# Mutating a minibinder against a DUF4364 family protein

A phenylalanine stands out on this largely helical site of a DUF4364 family protein, touching both helices of a 67-residue minibinder.

Target: MENSFHSKIAKEKLMILYIIKKSKFTMTYNNLSNLILEFELMNYFEFVEYFSELSSSNFIEKWQGPEVKLTDFAIQALELLEETIDKDVKMLIDDIFSEDSKSIDLREFQIVPLENGKCIVKLTITGDLDEHFSMNFTADSIEEAKKIERSWSNKNKSLYREIVNIIKEARL

Starting binder: MSRRERIYERLREMLPAVMATAEAEEEYYDENGIDDLDELERAIRAMFKAFRELRRMAEDILDDEDD

A model of the two together, with the target as the first chain:
């Protein structure tokens, strides 16, 4: 039982490293945490703890921004232990990042109330390396902004491309 | 060769590489005129902490498989 518990921790740490390695874009902490939550890959409290331990142990490169990148040592650790990761888990993660799947993007959403009952919505999408989109717009009420936020939070993975396509087809 | 034996052999091979990386970090600090010894010590300790963590992870997984 105690060995099973410690083995679970080790395998969940390997899973975190594997996800970062397999991503096809610059992984950020928010992207990573959203993947953990969306696909229910592990308990979120455990994820926060394990990521912190990996970062403090030189498995994650030190960055001043939100980006996460494996150290060369972490890549070697995966080469050593990747075969111990359950095949079902590896298949799930590989499928998330397959070319047939839309990329995972970072989505940020902020509501700034105004005195007239309206609010400003600020949203940002950060996708693959050079993909970035941000917009600010006025919502008629905080209630309307929260409806938009709920829709935004439940969206598919590839909103950047869809937004750009809408803009490209806009006729001036 | 068993999975356990292969993994321990690889861990033994990785330790000299950790030592070499620590030496390269010291040289980087020297070449770039970085004289913060506390920061260098922390960087080197982090490298050996990573090796210890990897060994522990490997042992935990292997011991569970041998139950």
């Amino acid at each position: 039982m105690e060995n099973s518990f410690h083995s679970k921790i080790a395998k969940e740490k390997l899973m975190i490293l594997y996800i970062i390695k397999k991503s096809k874009f610059t992984m950020t902490y928010n992207n990573l945490s959203n993947l953990i939550l969306e696909f229910e890959l592990m308990n979120y409290f455990e994820f926060v703890e394990y990521f912190s331990e990996l970062s403090s142990s030189n498995f994650i490169e030190k960055w001043q921004g939100p980006e996460v990148k494996l150290t060369d040592f972490a890549i070697q650790a995966l080469e050593l232990l990747e075969e111990t990761i359950d095949k079902d888990v590896k298949m799930l993660i590989d499928d998330i990042f397959s070319e047939d799947s839309k990329s995972i993007d970072l989505r940020e959403f902020q509501i700034v109330p105004l005195e007239n009952g309206k609010c400003i919505v600020k949203l940002t999408i950060t996708g693959d390396l050079d993909e970035h989109f941000s917009m600010n717009f006025t919502a008629d009420s905080i209630e309307e902004a929260k409806k938009i936020e709920r829709s935004w939070s439940n969206k598919n993975k590839s909103l950047y491309r869809e937004i750009v396509n809408i803009i490209k087809e806009a006729r001036l | 060769m068993s999975r356990r034996e292969r993994i321990y052999e690889r861990l033994r091979e990785m330790l000299p590489a950790v030592m070499a990386t620590a030496e390269a970090e010291e040289e980087y600090y020297d070449e770039n005129g970085i004289d913060d010894l506390d920061e260098l010590e922390r960087a080197i300790r982090a490298m050996f902490k990573a090796f210890r963590e990897l060994r522990r992870m490997a042992e935990d997984i292997l011991d569970d498989e041998d139950d």

All structures and binding effects here are computed rather than measured. Mutations are in the binder, and each variant is built on and compared with the running best, initially the starting design.

## L to W at position 11, M to Q at position 57

Does this variant gain or lose affinity?

Prediction: It loses a great deal. L11 originally meets target L80, and M57 meets target A10 and L14. The variant cannot be placed reliably, perhaps because bulk or polarity disrupts these nonpolar contacts.

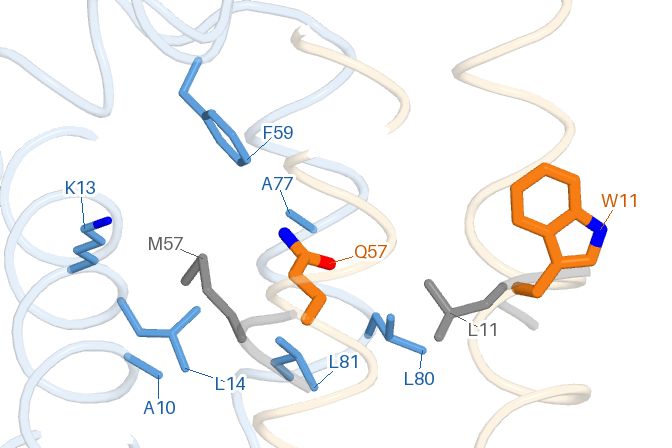
Mutations to W11 and Q57 (orange, old side chains gray) overlaid on the earlier pose, with target A10, L14 and L80 in blue. Dashes in these pictures mark polar contacts in a single prediction; the discussion ignores those that don't recur across predictions.

## A to V at position 50, E to K at position 53

Is this pair neutral for binding?

Prediction: No, it is very detrimental. No dependable complex emerges. Valine may crowd target F73, where A50 rests, while lysine replaces a salt bridge to target K13 with possible repulsion.

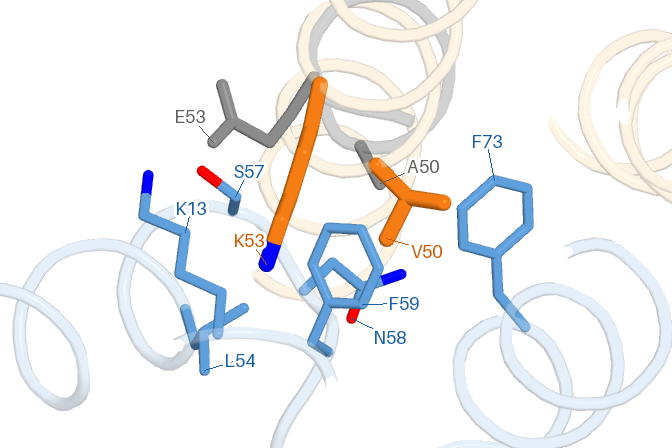
Mutations to V50 and K53 on the earlier pose, near target K13 and F73.

## A to L at position 46, A to Y at position 50

Is this variant the better binder?

Prediction: No, it is far worse, and its position is uncertain. The alanines lie by target N58 and F73 respectively, where larger side chains may not fit.

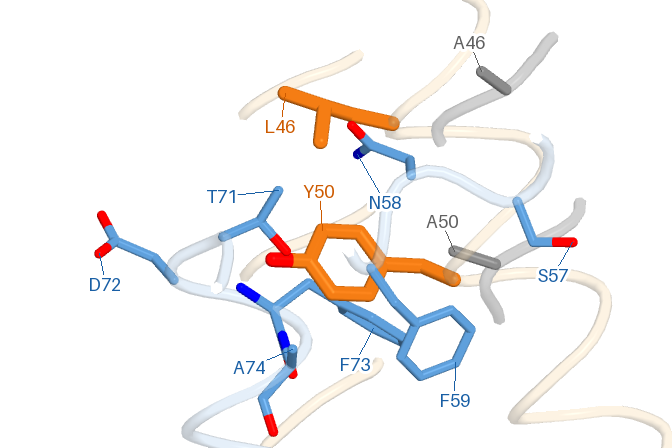
Mutations to L46 and Y50 on the earlier pose, near target N58 and F73.

## A to T at position 46

What does threonine do to affinity?

Prediction: It leaves it about unchanged. A46 only grazes the target, whereas T46 rests against target N58. Binder F51 loses target F73, so small gains and losses may cancel. Alanine stays.

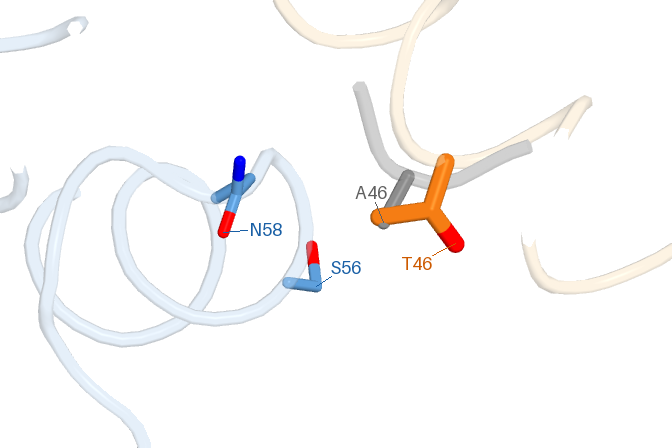
The mutation to T46, beside target S56 and N58.

## E to L at position 53, L to Y at position 54

How would these mutations change the interaction?

Prediction: They would greatly weaken it. L53 gives up the salt bridge to target K13. Y54 keeps leucine's target partners, F73, A77, L80 and L81, but binder L11 loses target L80, possibly through crowding.

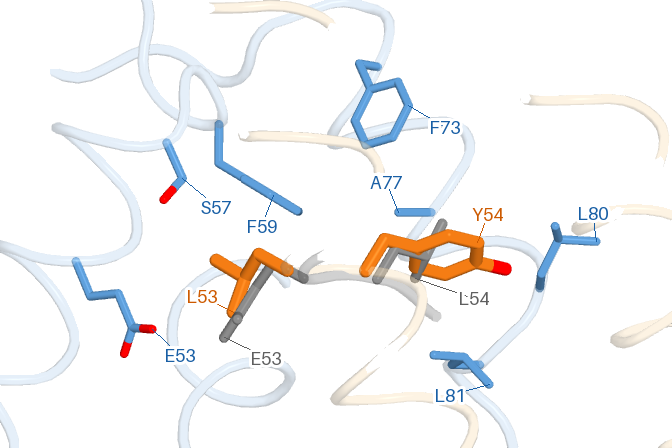
Mutations to L53 and Y54, with target F59, F73 and L80.

## I to W at position 7, D to L at position 60

Good idea or bad idea for binding?

Prediction: Bad idea; binding drops sharply. W7 leaves target L80 for T84 and a hydrogen bond to E83. L60 still meets target H6, but without aspartate's charge. Either mutation could be responsible.

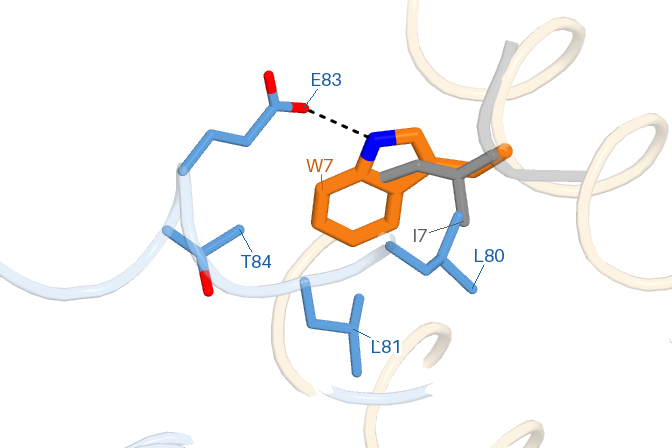
The mutation to W7, with target L80, E83 and T84.

## L to A at position 11

Does this variant gain or lose affinity?

Prediction: It loses affinity. Alanine scarcely reaches target L80, suggesting that leucine's hydrophobic contact there outweighs the contacts gained elsewhere.

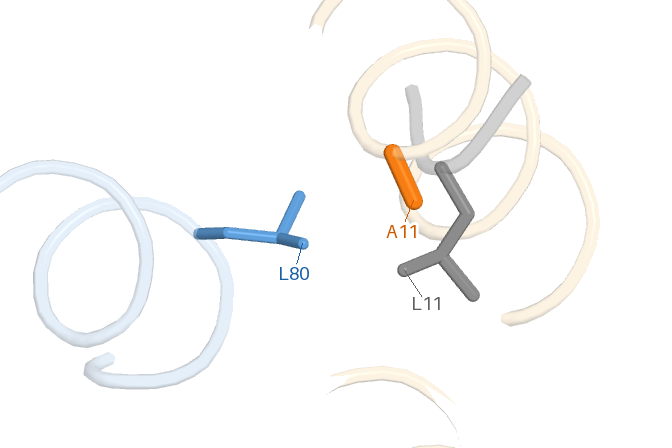
The mutation to A11, opposite target L80.

## E to Y at position 53

Is tyrosine a neutral change?

Prediction: No, it is detrimental. Hydrogen bonds to target K13 and E53 replace the salt bridge, but binder V18 and F51 lose target F73. The large ring may shift the binder.

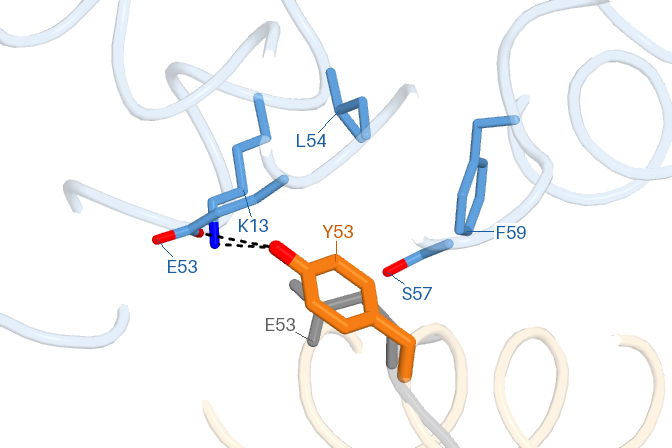
The mutation to Y53, with target K13, E53 and F59.

## R to H at position 6, F to Y at position 51

Is this variant the better binder?

Prediction: Yes, and it becomes the running best. Binder H6 loses arginine's salt bridge to target E83, while Y51 meets target F73 as phenylalanine does. These contacts do not explain the gain.

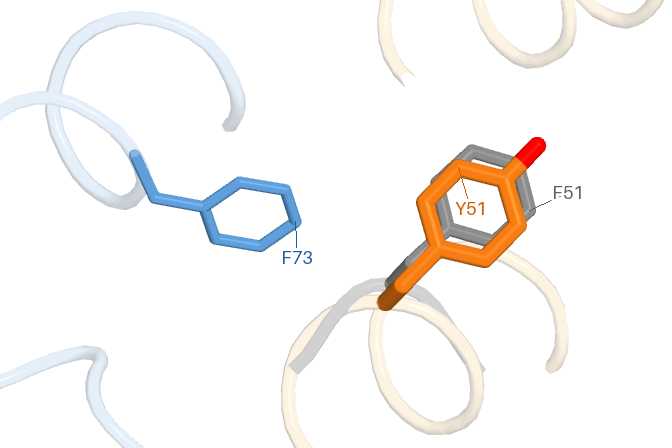
The mutation to Y51, beside target F73.

## A to S at position 50, D to Q at position 64

What does this pair do to affinity?

Prediction: It lowers it substantially. S50 keeps target F73 but loses N58 and F59, and Q64 lacks aspartate's hydrogen bond to target S7. Either loss may matter.

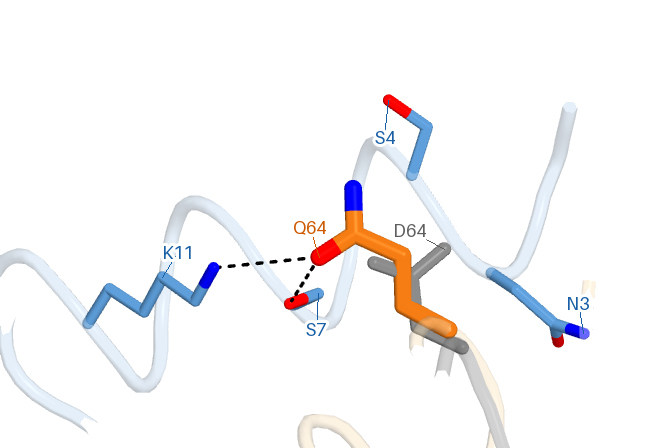
The mutation to Q64, with target N3, S4 and S7.

## A to T at position 46, M to R at position 47

How would these mutations change the interaction?

Prediction: They would weaken it. T46 trades target S57 for N58, which residue 47 only brushes before and after. Threonine's earlier neutrality points tentatively to arginine.

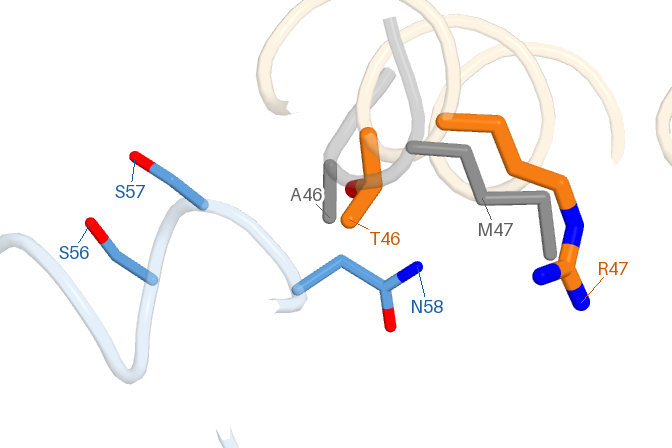
Mutations to T46 and R47, near target S57 and N58.

## A to L at position 50

Is leucine good or bad for binding?

Prediction: Bad; binding falls steeply. Alanine nestles among target N58, F59 and F73, whereas leucine yields no reliable complex. The space is probably too tight.

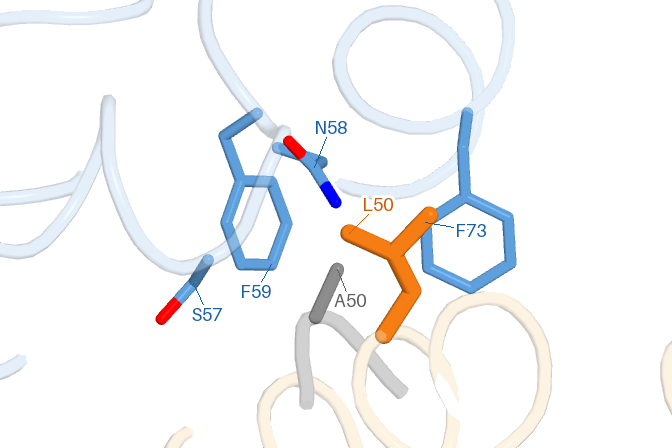
The mutation to L50, with target N58, F59 and F73.

## R to L at position 10, D to L at position 60

Does this variant gain or lose affinity?

Prediction: It loses heavily. The leucines retain target L80 and H6 respectively, while binder R3 loses its salt bridge to target E83. The contacts offer no clear cause for so large a drop.

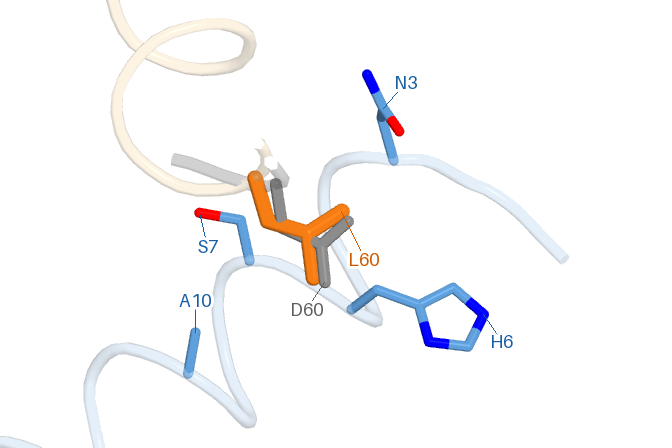
The mutation to L60, beside target H6.

## L to R at position 11, D to E at position 63

Is this pair neutral for binding?

Prediction: No, it is strongly detrimental. R11 largely loses target L80, plausibly because charge suits that nonpolar surface poorly. Residue 63 hardly reaches target N3 in either form.

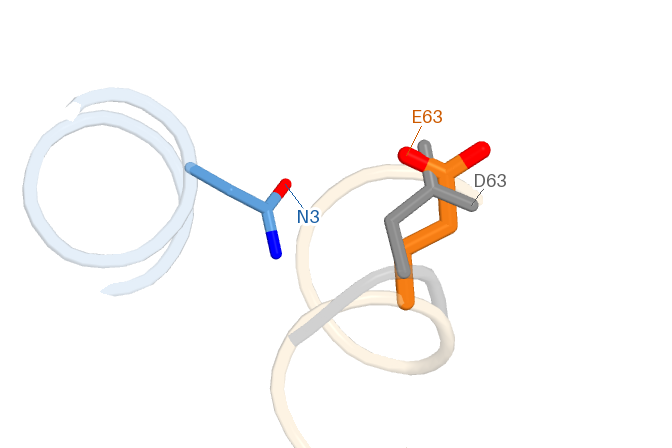
The mutation to E63, near target N3.

## E to I at position 53

Is this variant the better binder?

Prediction: Yes, making it the running best. Glutamate pairs with target K13 but sits near the negative target E53. Isoleucine lies against target E53 and F59, so relief of repulsion without tyrosine's bulk may outweigh the lost salt bridge.

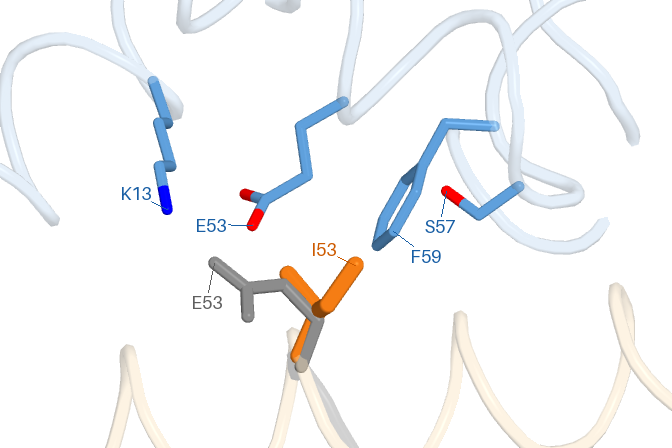
The mutation to I53, with target K13, E53 and F59.

## A to L at position 46, M to S at position 47

What does this pair do to affinity?

Prediction: It lowers it greatly. L46 loses alanine's packing against target S57 and backbone hydrogen bond with target N58, which S47 no longer even brushes. Leucine may hold this target loop away.

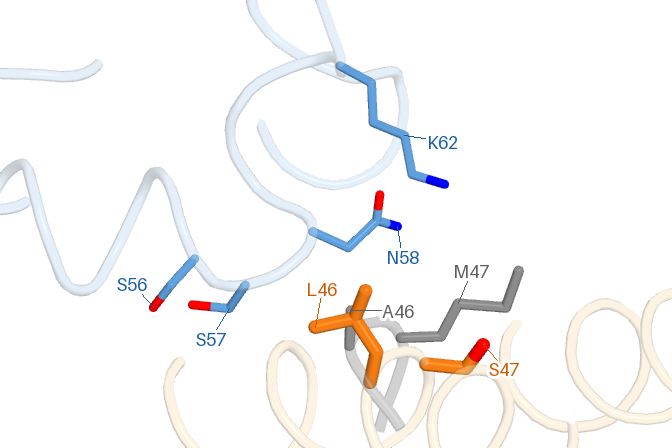
Mutations to L46 and S47, near target S57 and N58.

## P to A at position 16, A to G at position 50

How would these mutations change the interaction?

Prediction: They would strengthen it, and both join the running best. G50 only skims target F59 and F73, alanine's partners, possibly easing a tight fit. Residue 16 has no lasting target contact either way, but removing proline may steady its helix. Neither mutation is tested alone.

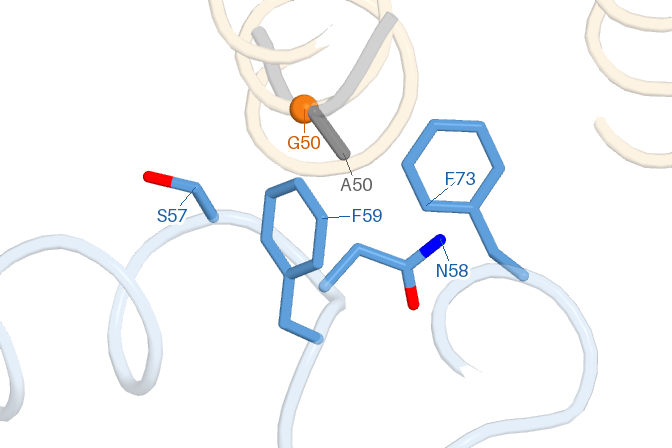
The mutation to G50, with target F59 and F73.

## K to P at position 49, I to S at position 61

Good idea or bad idea for binding?

Prediction: Bad idea; binding drops sharply, with no trustworthy placement. Proline may distort the helix where K49 meets target S57, and serine removes hydrophobic bulk facing target A10 and T84.

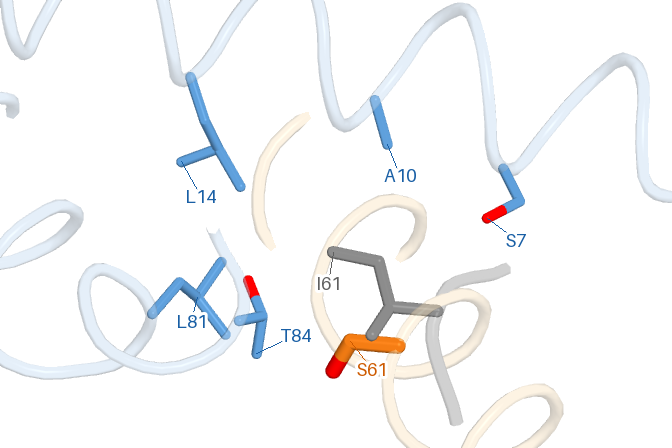
The mutation to S61, with target A10 and T84.

## L to Q at position 54, I to V at position 61

Does this variant gain or lose affinity?

Prediction: It loses a great deal, leaving its position uncertain. Polar glutamine may suit target F73 and A77 less than leucine does, and valine may fall short of target A10 and T84.

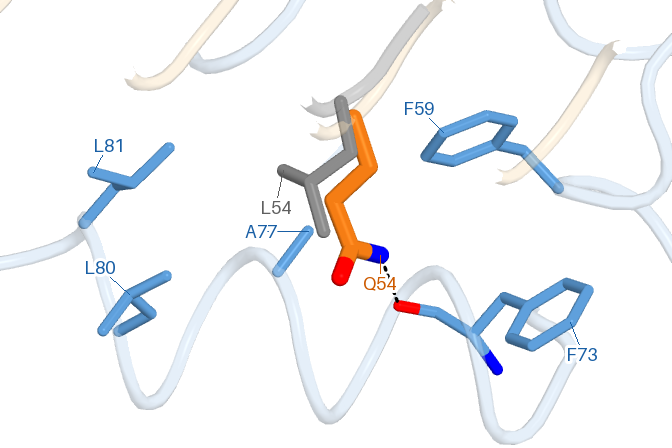
The mutation to Q54, with target F73 and A77.

## The final design

The overall best carries R to H at position 6, P to A at position 16, A to G at position 50, F to Y at position 51 and E to I at position 53. It is predicted to bind far better than the start, in a confidently modelled complex.

Final binder: MSRREHIYERLREMLAAVMATAEAEEEYYDENGIDDLDELERAIRAMFKGYRILRRMAEDILDDEDD

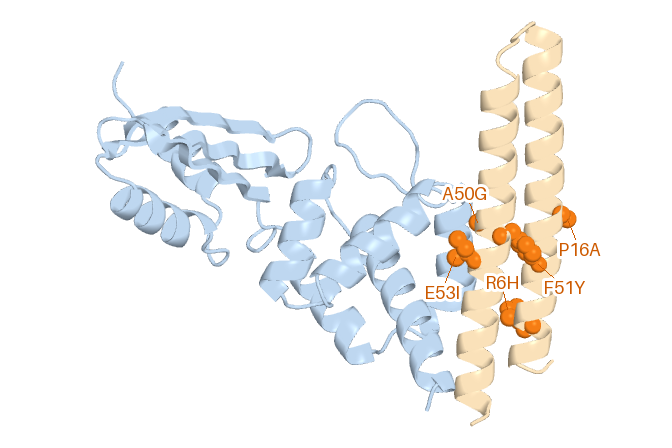
The final complex, with the target pale blue, the binder pale orange and mutated side chains as orange spheres.

## What does this target want from a binder?

The predictions favor a hydrophobic core of contacts: binder I7 and L11 on target L80, binder M14, V18 and L54 around target F73, and binder M57 and I61 by target A10. At the edges, binder R3 forms a salt bridge with target E83, while binder D64 and D67 hydrogen-bond to target S7 and N3.

They also favor a tiny residue at binder position 50, a small one at 46, and isoleucine over glutamate or tyrosine at 53. Binder H6 with Y51, and A16 with G50, are supported only as pairs.

The clearest things to avoid are bulk at position 50 and trimming L11 to alanine. Paired mutations also argue, less directly, against leucine at 60 and polar residues at 54, 57 and 61.